Target, 4-oxalocrotonate tautomerase from bacteria, numbered sequentially along the chain: MPFNKLHVPQSLPAETCRQINDLLHDSLVETCGVNAEDYFCLIARYAPDDMILHPTYLGQRDAAQTIIIDITLLAGRSDDQKEALYRDVRQRLAAIGFPPDNSILYLTENGPIDWSFSQDGSVKKVLGL
Starting binder, a nanobody numbered the same way: QVQLVESGGGLVQAGGSLRLSCAASGFTISYFEAHWYRQAPGKEREWVAAIDASTGETHYADSVKGRFTISRDNAKNTVYLQMNSLKPEDTAVYYCNVVPTLFPELGVEYWGQGTQVTVSS

This is the structural model for those sequences.
């Protein structure tokens, strides 16, 4: 189960944001065994002065051309699955015109207790875990 | 403690009716797709009916269509199987099964212990 945020330059077209969301979700399904129906994404747009990124941290970056892919993911994936995810997403991004250095991926893992979709309580509680 | 408990089984004459209950405790049934299965002596377990967690849409095996009705009462945390026009071939142990539609990668699945239904001719 992922919950994603795309942090993008405000100039990025809405259609491109949708393409990135779709390829990210497809990659999560293929590399991490995410259910295709488990999709949530927020798109956050930033003015140029609101994205403060190190220009040469393990690559060269122009903040006006950089996207940040912020993934909250239910724990249980292996290191190999995560490495495959990072590689596959960058490959798909390159196919639509995003060079490898123009994306930053980071992942936060959590457990069933950390999700609540209703007044009935956590996912842990409602599933009897 | 997580439990599924079936009840309402018994002996009934052909053409009669029974209502099975599947009471859940320790989890919330409305987040689960629910199923009834049955197993006659010496036979493999067969699927009977299902009710979808979110839509409440129901599905039935051809052998029971028009005679059996699956339903859910979320306030009672209970799934039901209304069995009408019972036939001797409906004789089996009936099992309740639930699988969540949320977070399927967790592999959660619960089974009841079963309730005997015997239909005499």
């Amino acid at each position: 189960m992922p919950f994603n945020k795309l942090h993008v330059p405000q100039s990025l077209p809405a259609e491109t944001c949708r393409q990135i969301n779709d390829l990210l979700h497809d990659s999560l399904v293929e590399t991490c065994g995410v259910n295709a129906e488990d999709y949530f994404c927020l798109i956050a747009r930033y003015a140029p002065d609101d994205m403060i990124l190190h220009p040469t941290y393990l690559g060269q970056r122009d903040a006006a051309q950089t996207i940040i892919i912020d993934i909250t993911l239910l724990a249980g994936r292996s290191d190999d699955q995560k490495e495959a995810l990072y590689r596959d997403v960058r490959q798909r991004l390159a196919a639509i015109g995003f060079p490898p250095d123009n994306s930053i991926l980071y992942l936060t893992e959590n457990g069933p207790i950390d999700w609540s979709f209703s007044q009935d309580g956590s996912v842990k509680k409602v599933l009897g875990l | 403690q997580v439990q599924l408990v079936e009840s309402g089984g018994g002996l009934v004459q052909a053409g009669g009716s029974l209502r099975l209950s599947c009471a859940a405790s320790g989890f919330t049934i409305s987040y689960f797709e629910a199923h009834w299965y049955r197993q006659a002596p010496g036979k493999e377990r067969e699927w009977v009916a299902a009710i979808d967690a979110s839509t409440g849409e129901t599905h039935y095996a051809d052998s029971v269509k028009g005679r059996f009705t699956i339903s859910r009462d979320n306030a009672k945390n209970t799934v039901y199987l209304q069995m009408n026009s019972l036939k001797p071939e409906d004789t089996a142990v009936y099992y309740c099964n639930v699988v969540p539609t949320l977070f399927p990668e967790l592999g959660v699945e619960y089974w009841g212990q079963g309730t005997q239904v015997t239909v005499s001719s």
All structures and binding outcomes reported here were computed, not measured.

Candidate 1: V108→S

V108→S on the target: probable impairment relative to the starting binder, which served as the first reference. V108 sits in CDR3, where its side chain packed against the target's L129. S108 made no lasting contact with the target. Nearby, binder F103 gave up L74 and W115 for L127, L106 picked up L129, and P100 lost L127. A likely reason is that serine is too small and polar to replace valine's apolar contact. The reference was unchanged.

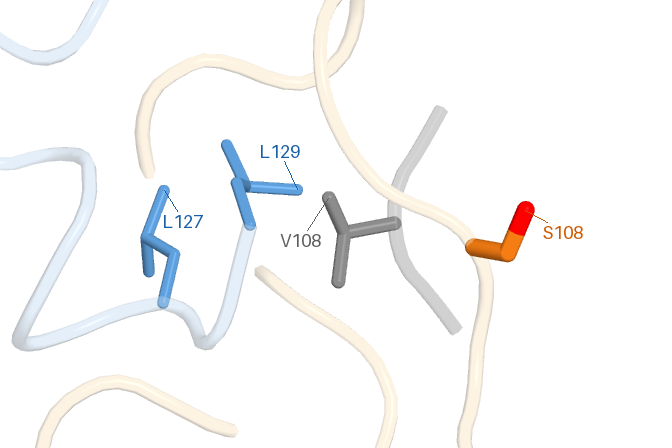
Close-up of V108→S with target residues L127 and L129; the old side chain is gray, the new one orange and the target blue. Here and below, any dashes link polar atoms that lie close in one sampled model; a bond that most other predictions lack is treated as absent in the text.

Candidate 2: L106→N

Changing the binder through L106→N was predicted to lower its affinity for the target. In the reference, this CDR3 leucine lay against L74, on a target strand, and P112, on a helix. N106 only grazed L74 and lost P112. Binder F103 again let go of L74 and W115 while gaining L127, and P100 lost L127. Asparagine's polar side chain probably suits this apolar pocket less well than leucine's. The starting binder remained the reference.

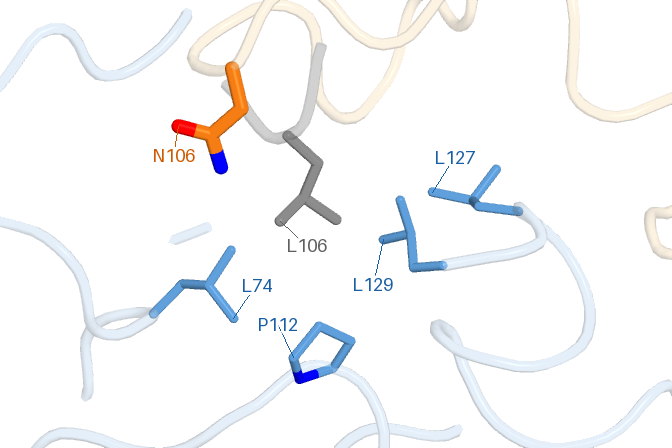
Close-up of L106→N with target residues L74, P112, L127 and L129.

Candidate 3: G26→K/F103→Y

Summary for G26→K/F103→Y: a large predicted setback. Position 26, in CDR1, touched the target's K125 and G128 only lightly, both as glycine and as lysine. In CDR3, F103 had packed on M1, L74, W115, F117 and V123; Y103 kept M1 and V123, added L127, and lost the other three. The added hydroxyl may fit poorly among these largely apolar neighbors, but the two substitutions were not tested apart. The reference stood.

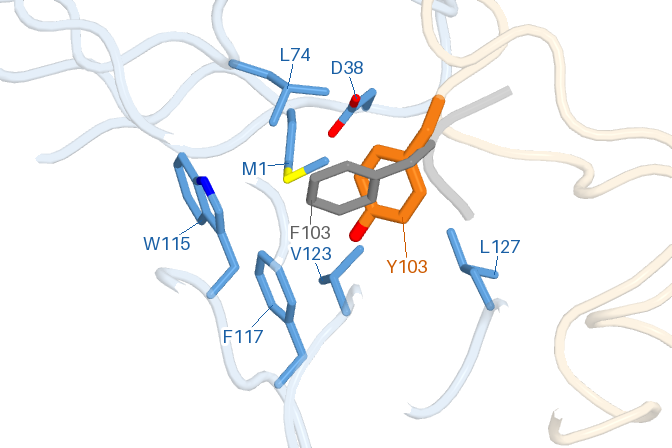
Close-up of F103→Y with target residues M1, D38, L74, W115, F117, V123 and L127.

Candidate 4: F32→V/Y110→V

F32→V/Y110→V on the target: probable impairment, and a large one. F32 in CDR1 had packed on the target's L127, while the side chain of Y110 in CDR3 had hydrogen-bonded to the backbone of L127 and G128. The model did not settle on a reliable placement for this candidate, so its new contacts cannot be read. Valine cannot form a side-chain hydrogen bond, which may have contributed, although the pair does not show which loss mattered more. The substitutions were not carried forward.

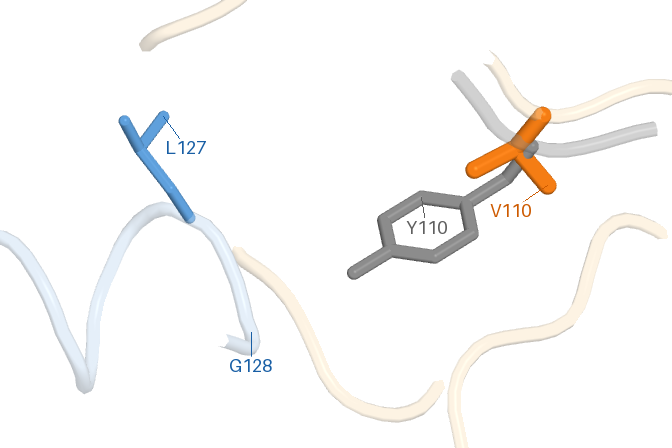
Close-up of Y110→V with target residues L127 and G128.

Candidate 5: L106→Y

With L106→Y, the binder's affinity for the target was predicted to fall sharply. The reference leucine packed on L74 and P112. With tyrosine in its place, the predicted complex was too uncertain to show what the new side chain touched. Tyrosine is bulkier than leucine and carries a polar hydroxyl, and either feature could be unwelcome here, but the contacts do not settle the question. L106 was retained.

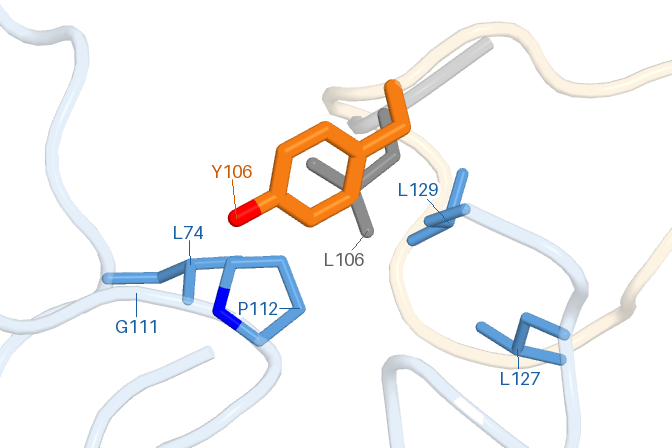
Close-up of L106→Y with target residues L74, G111, P112, L127 and L129.

Candidate 6: F27→A/F32→L

Summary for F27→A/F32→L: a large setback, as predicted. Both phenylalanines belong to CDR1, and both had packed on L127, in a helix near the target's C-terminal end. No dependable arrangement was predicted for the altered pair. Each substitution removed an aromatic ring, and alanine also left far less side chain to cover L127, which is a plausible cause of the decline. Their separate contributions remain unknown. The starting binder was still the reference.

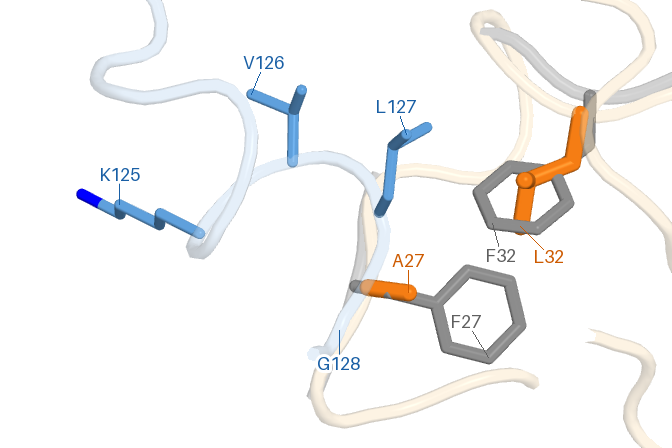
Close-up of F27→A/F32→L with target residues K125, V126, L127 and G128.

Candidate 7: L102→F

L102→F on the target: probable improvement. L102, in CDR3, had made only slight contact with the target's L127. F102 touched L127 just as lightly and added an equally slight contact with D38, in a target loop. Elsewhere, binder L106 gained packing on L129. The larger aromatic side chain may offer more surface to the target, though such small changes in contact explain the result only in part. This candidate became the new reference.

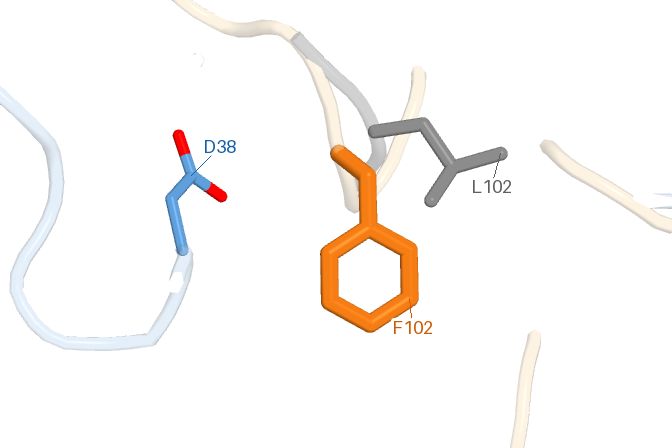
Close-up of L102→F with target residue D38.

Candidate 8: F32→I/L106→G

Modified through F32→I/L106→G, the binder was predicted to lose much of its affinity for the target. In the new reference, F32 packed on L127, and L106 packed on L74, P112 and L129. The model gave no trustworthy position for either replacement. Glycine has no side chain with which to fill the space left by leucine, a probable source of harm, but the loss of the ring at position 32 came at the same time. The reference kept both original residues.

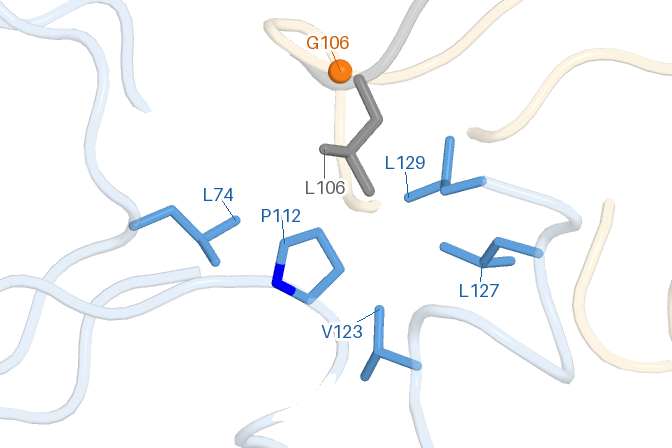
Close-up of L106→G with target residues L74, P112, V123, L127 and L129.

Candidate 9: Y31→Q/E105→D

Summary for Y31→Q/E105→D: a predicted setback, again large. Y31, in CDR1, had hydrogen-bonded to S118 and D120 and packed on D120 and V126; Q31 kept only the packing on V126. In CDR3, D105 preserved the side-chain hydrogen bond to the backbone of M1 and the salt bridge with R77, but lost the packing on L74. It also stayed close to the target's D38, which carries the same charge. Aspartate's shorter side chain may account for the lost packing, while the share of each substitution in the outcome is unresolved. The reference was kept.

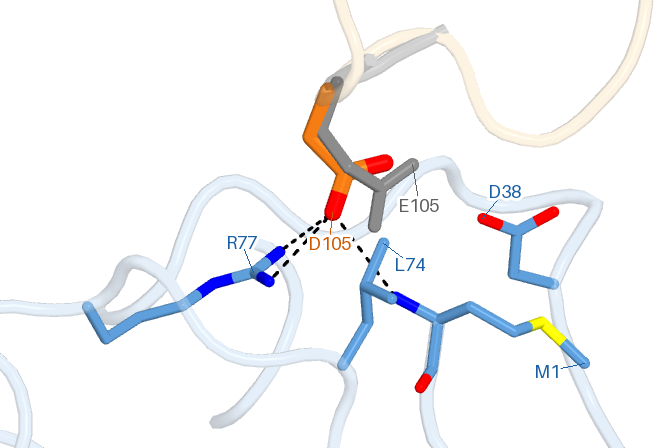
Close-up of E105→D with target residues M1, D38, L74 and R77.

Candidate 10: T28→I/P104→V

T28→I/P104→V on the target: probable improvement. In CDR1, position 28 kept its backbone-to-backbone hydrogen bond with the target's V126, while its side-chain packing moved from V126 to D120. In CDR3, V104 rested on N35 as P104 had. Binder F102 now packed firmly on L127, although L106 lost L129. Isoleucine's larger apolar side chain may have helped, but the gain belongs to the pair and cannot be divided. Both substitutions entered the reference.

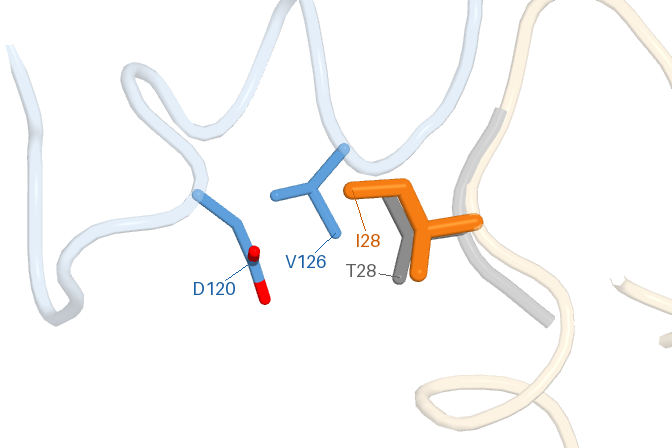
Close-up of T28→I with target residues D120 and V126.

Candidate 11: E57→S

With E57→S, the binder's predicted affinity for the target held steady. E57 lies in CDR2 and had no lasting contact with the target, and S57 had none either. Exchanging a charged side chain for a small polar one away from the interface would be expected to matter little. The reference kept E57.

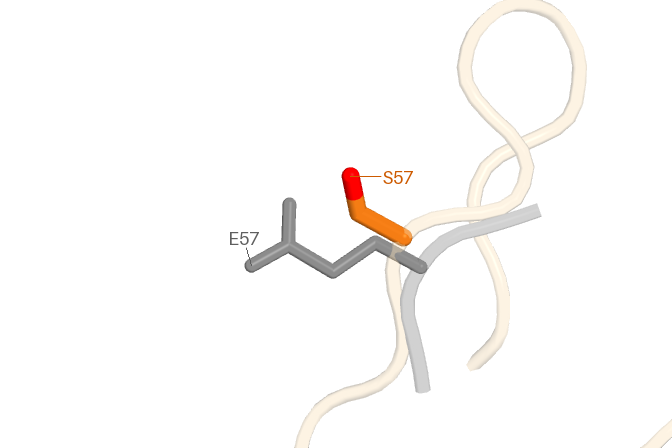
Close-up of E57→S, with no target residue close enough to be drawn.

Candidate 12: Y110→S

Summary for Y110→S: a predicted setback. The tyrosine's side-chain hydrogen bond to the backbone of L127 and G128 disappeared, and S110 had no stable contact of its own. Packing on L127 was lost by binder P100 and F102 but gained by F103, while L129 passed from V108 to L106. Serine still has a hydroxyl, but it is much smaller than tyrosine and probably could not take over its role. Y110 stayed in the reference.

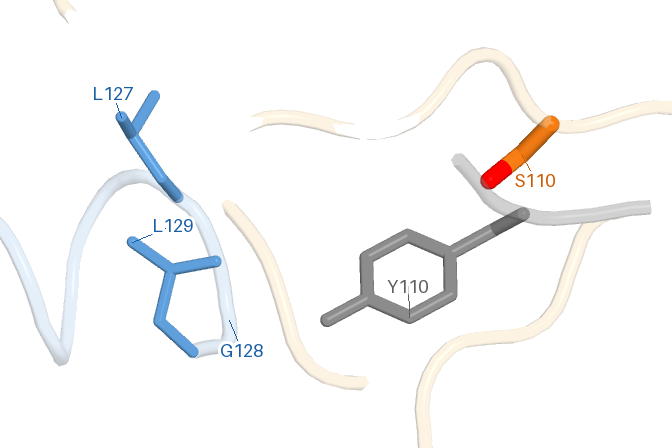
Close-up of Y110→S with target residues L127, G128 and L129.

Candidate 13: G26→Q/F32→Y

G26→Q/F32→Y on the target: probable impairment. Q26 brushed K125 and G128 much as G26 had. Y32 kept the packing on L127 and even added a side-chain hydrogen bond to that residue's backbone. Binder L106 also gained L129, but P100 and F102 both lost their packing on L127. Those losses may have outweighed the gains, yet the contacts do not clearly explain the decline, and the substitutions were not separated. The reference did not change.

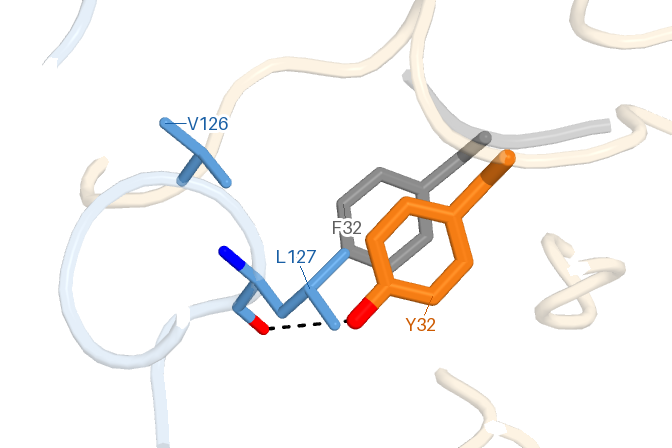
Close-up of F32→Y with target residues V126 and L127.

Candidate 14: F103→R/L106→F

Through F103→R/L106→F, the binder was modified in a way predicted to reduce its affinity for the target. F103 had packed on M1, L74, W115, F117 and V123; R103 gave up all five and packed on N35 instead. F106, by contrast, kept L74 and P112 and added L129. Binder V104 lost N35, and E105 lost its packing on M1. A charged arginine is a poor substitute for an aromatic ring in a largely apolar pocket, which probably contributed, though the effect of F106 alone is unknown. Neither substitution was adopted.

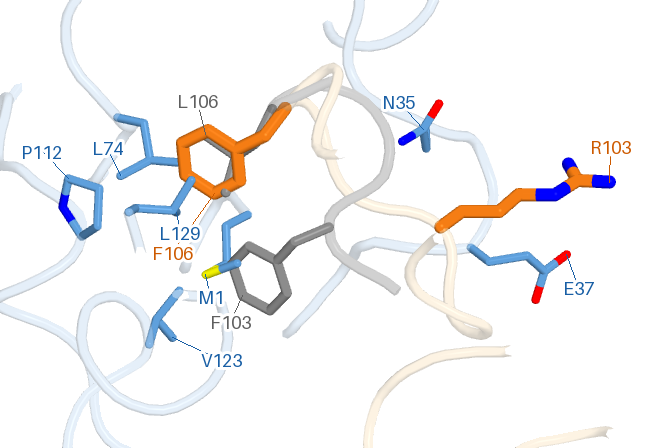
Close-up of F103→R/L106→F, the old binder laid onto the new pose, with target residues M1, N35, E37, L74, P112, V123 and L129.

Candidate 15: F102→L

Summary for F102→L: a setback, by prediction. This substitution restored the starting residue at position 102 while leaving I28 and V104 in place. F102 had packed on L127; L102 merely skimmed it. The smaller side chain, without an aromatic ring, probably covered less of the target, in keeping with the earlier gain from leucine to phenylalanine. F102 stayed in the reference.

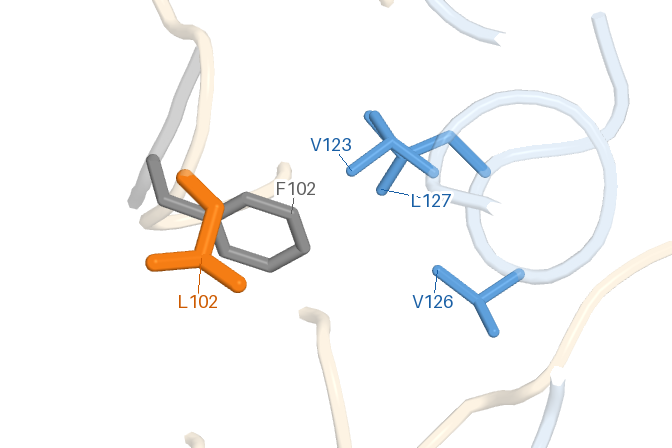
Close-up of F102→L with target residues V123, V126 and L127.

Candidate 16: P100→N/T101→S

P100→N/T101→S on the target: probable improvement. Both positions are in CDR3. P100 had packed on L127, whereas N100 made only marginal contact with it. Position 101 had no lasting contact before or after. F102 also lost its packing on L127, so the listed contacts do not explain the gain, nor can it be assigned to either substitution. Both were carried into the reference.

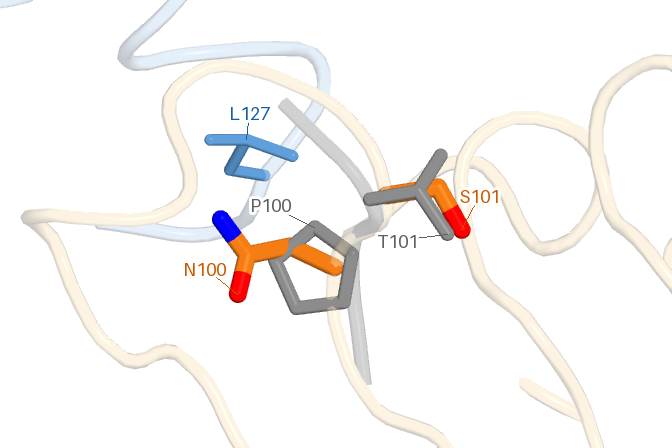
Close-up of P100→N/T101→S with target residue L127.

Final binder

The last candidate was the best overall, with a large predicted improvement over the starting binder. It combined T28→I, P100→N, T101→S, L102→F and P104→V.

Final binder sequence: QVQLVESGGGLVQAGGSLRLSCAASGFIISYFEAHWYRQAPGKEREWVAAIDASTGETHYADSVKGRFTISRDNAKNTVYLQMNSLKPEDTAVYYCNVVNSFFVELGVEYWGQGTQVTVSS

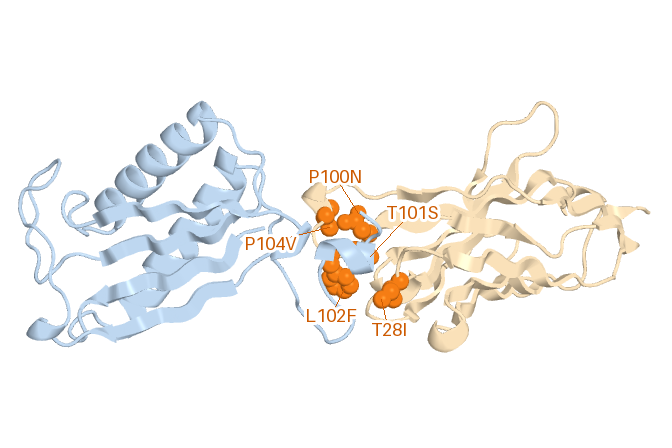
The whole final complex, with the target pale blue, the binder pale orange and the side chains that differ from the start shown as orange spheres.

What this target wants from a binder

The predictions favor an apolar CDR3 surface against the target's L74, P112, W115, F117, V123 and L129. Leucine at 106 was the best choice tested: asparagine and tyrosine each did worse alone, while glycine and phenylalanine were tried only alongside other substitutions. Valine at 108 was preferred to serine. Phenylalanine at 103 appears important, since both tyrosine and arginine accompanied losses, though always with a second substitution.

Around L127, the predictions favor phenylalanine at 27 and 32. Every replacement there came in a losing pair, so the preference is consistent but not isolated. Phenylalanine at 102 has firmer support: it was favored over leucine in both directions, even though its packing on L127 was not always present.

Polar contacts call for particular side chains. Tyrosine at 110, which reached the backbone of L127 and G128, was clearly preferred to serine. Tyrosine at 31, facing S118 and D120, and glutamate at 105, paired with R77 and the backbone of M1, also seem worth keeping, but they were tested only together.

Isoleucine at 28 with valine at 104, and asparagine at 100 with serine at 101, were favored as pairs. Position 57 tolerated serine without a clear change. What the predictions advise against is placing small or polar side chains at 106 and 108, removing the tyrosine at 110 and, more tentatively, putting a charge at 103 or trimming the aromatic residues of CDR1.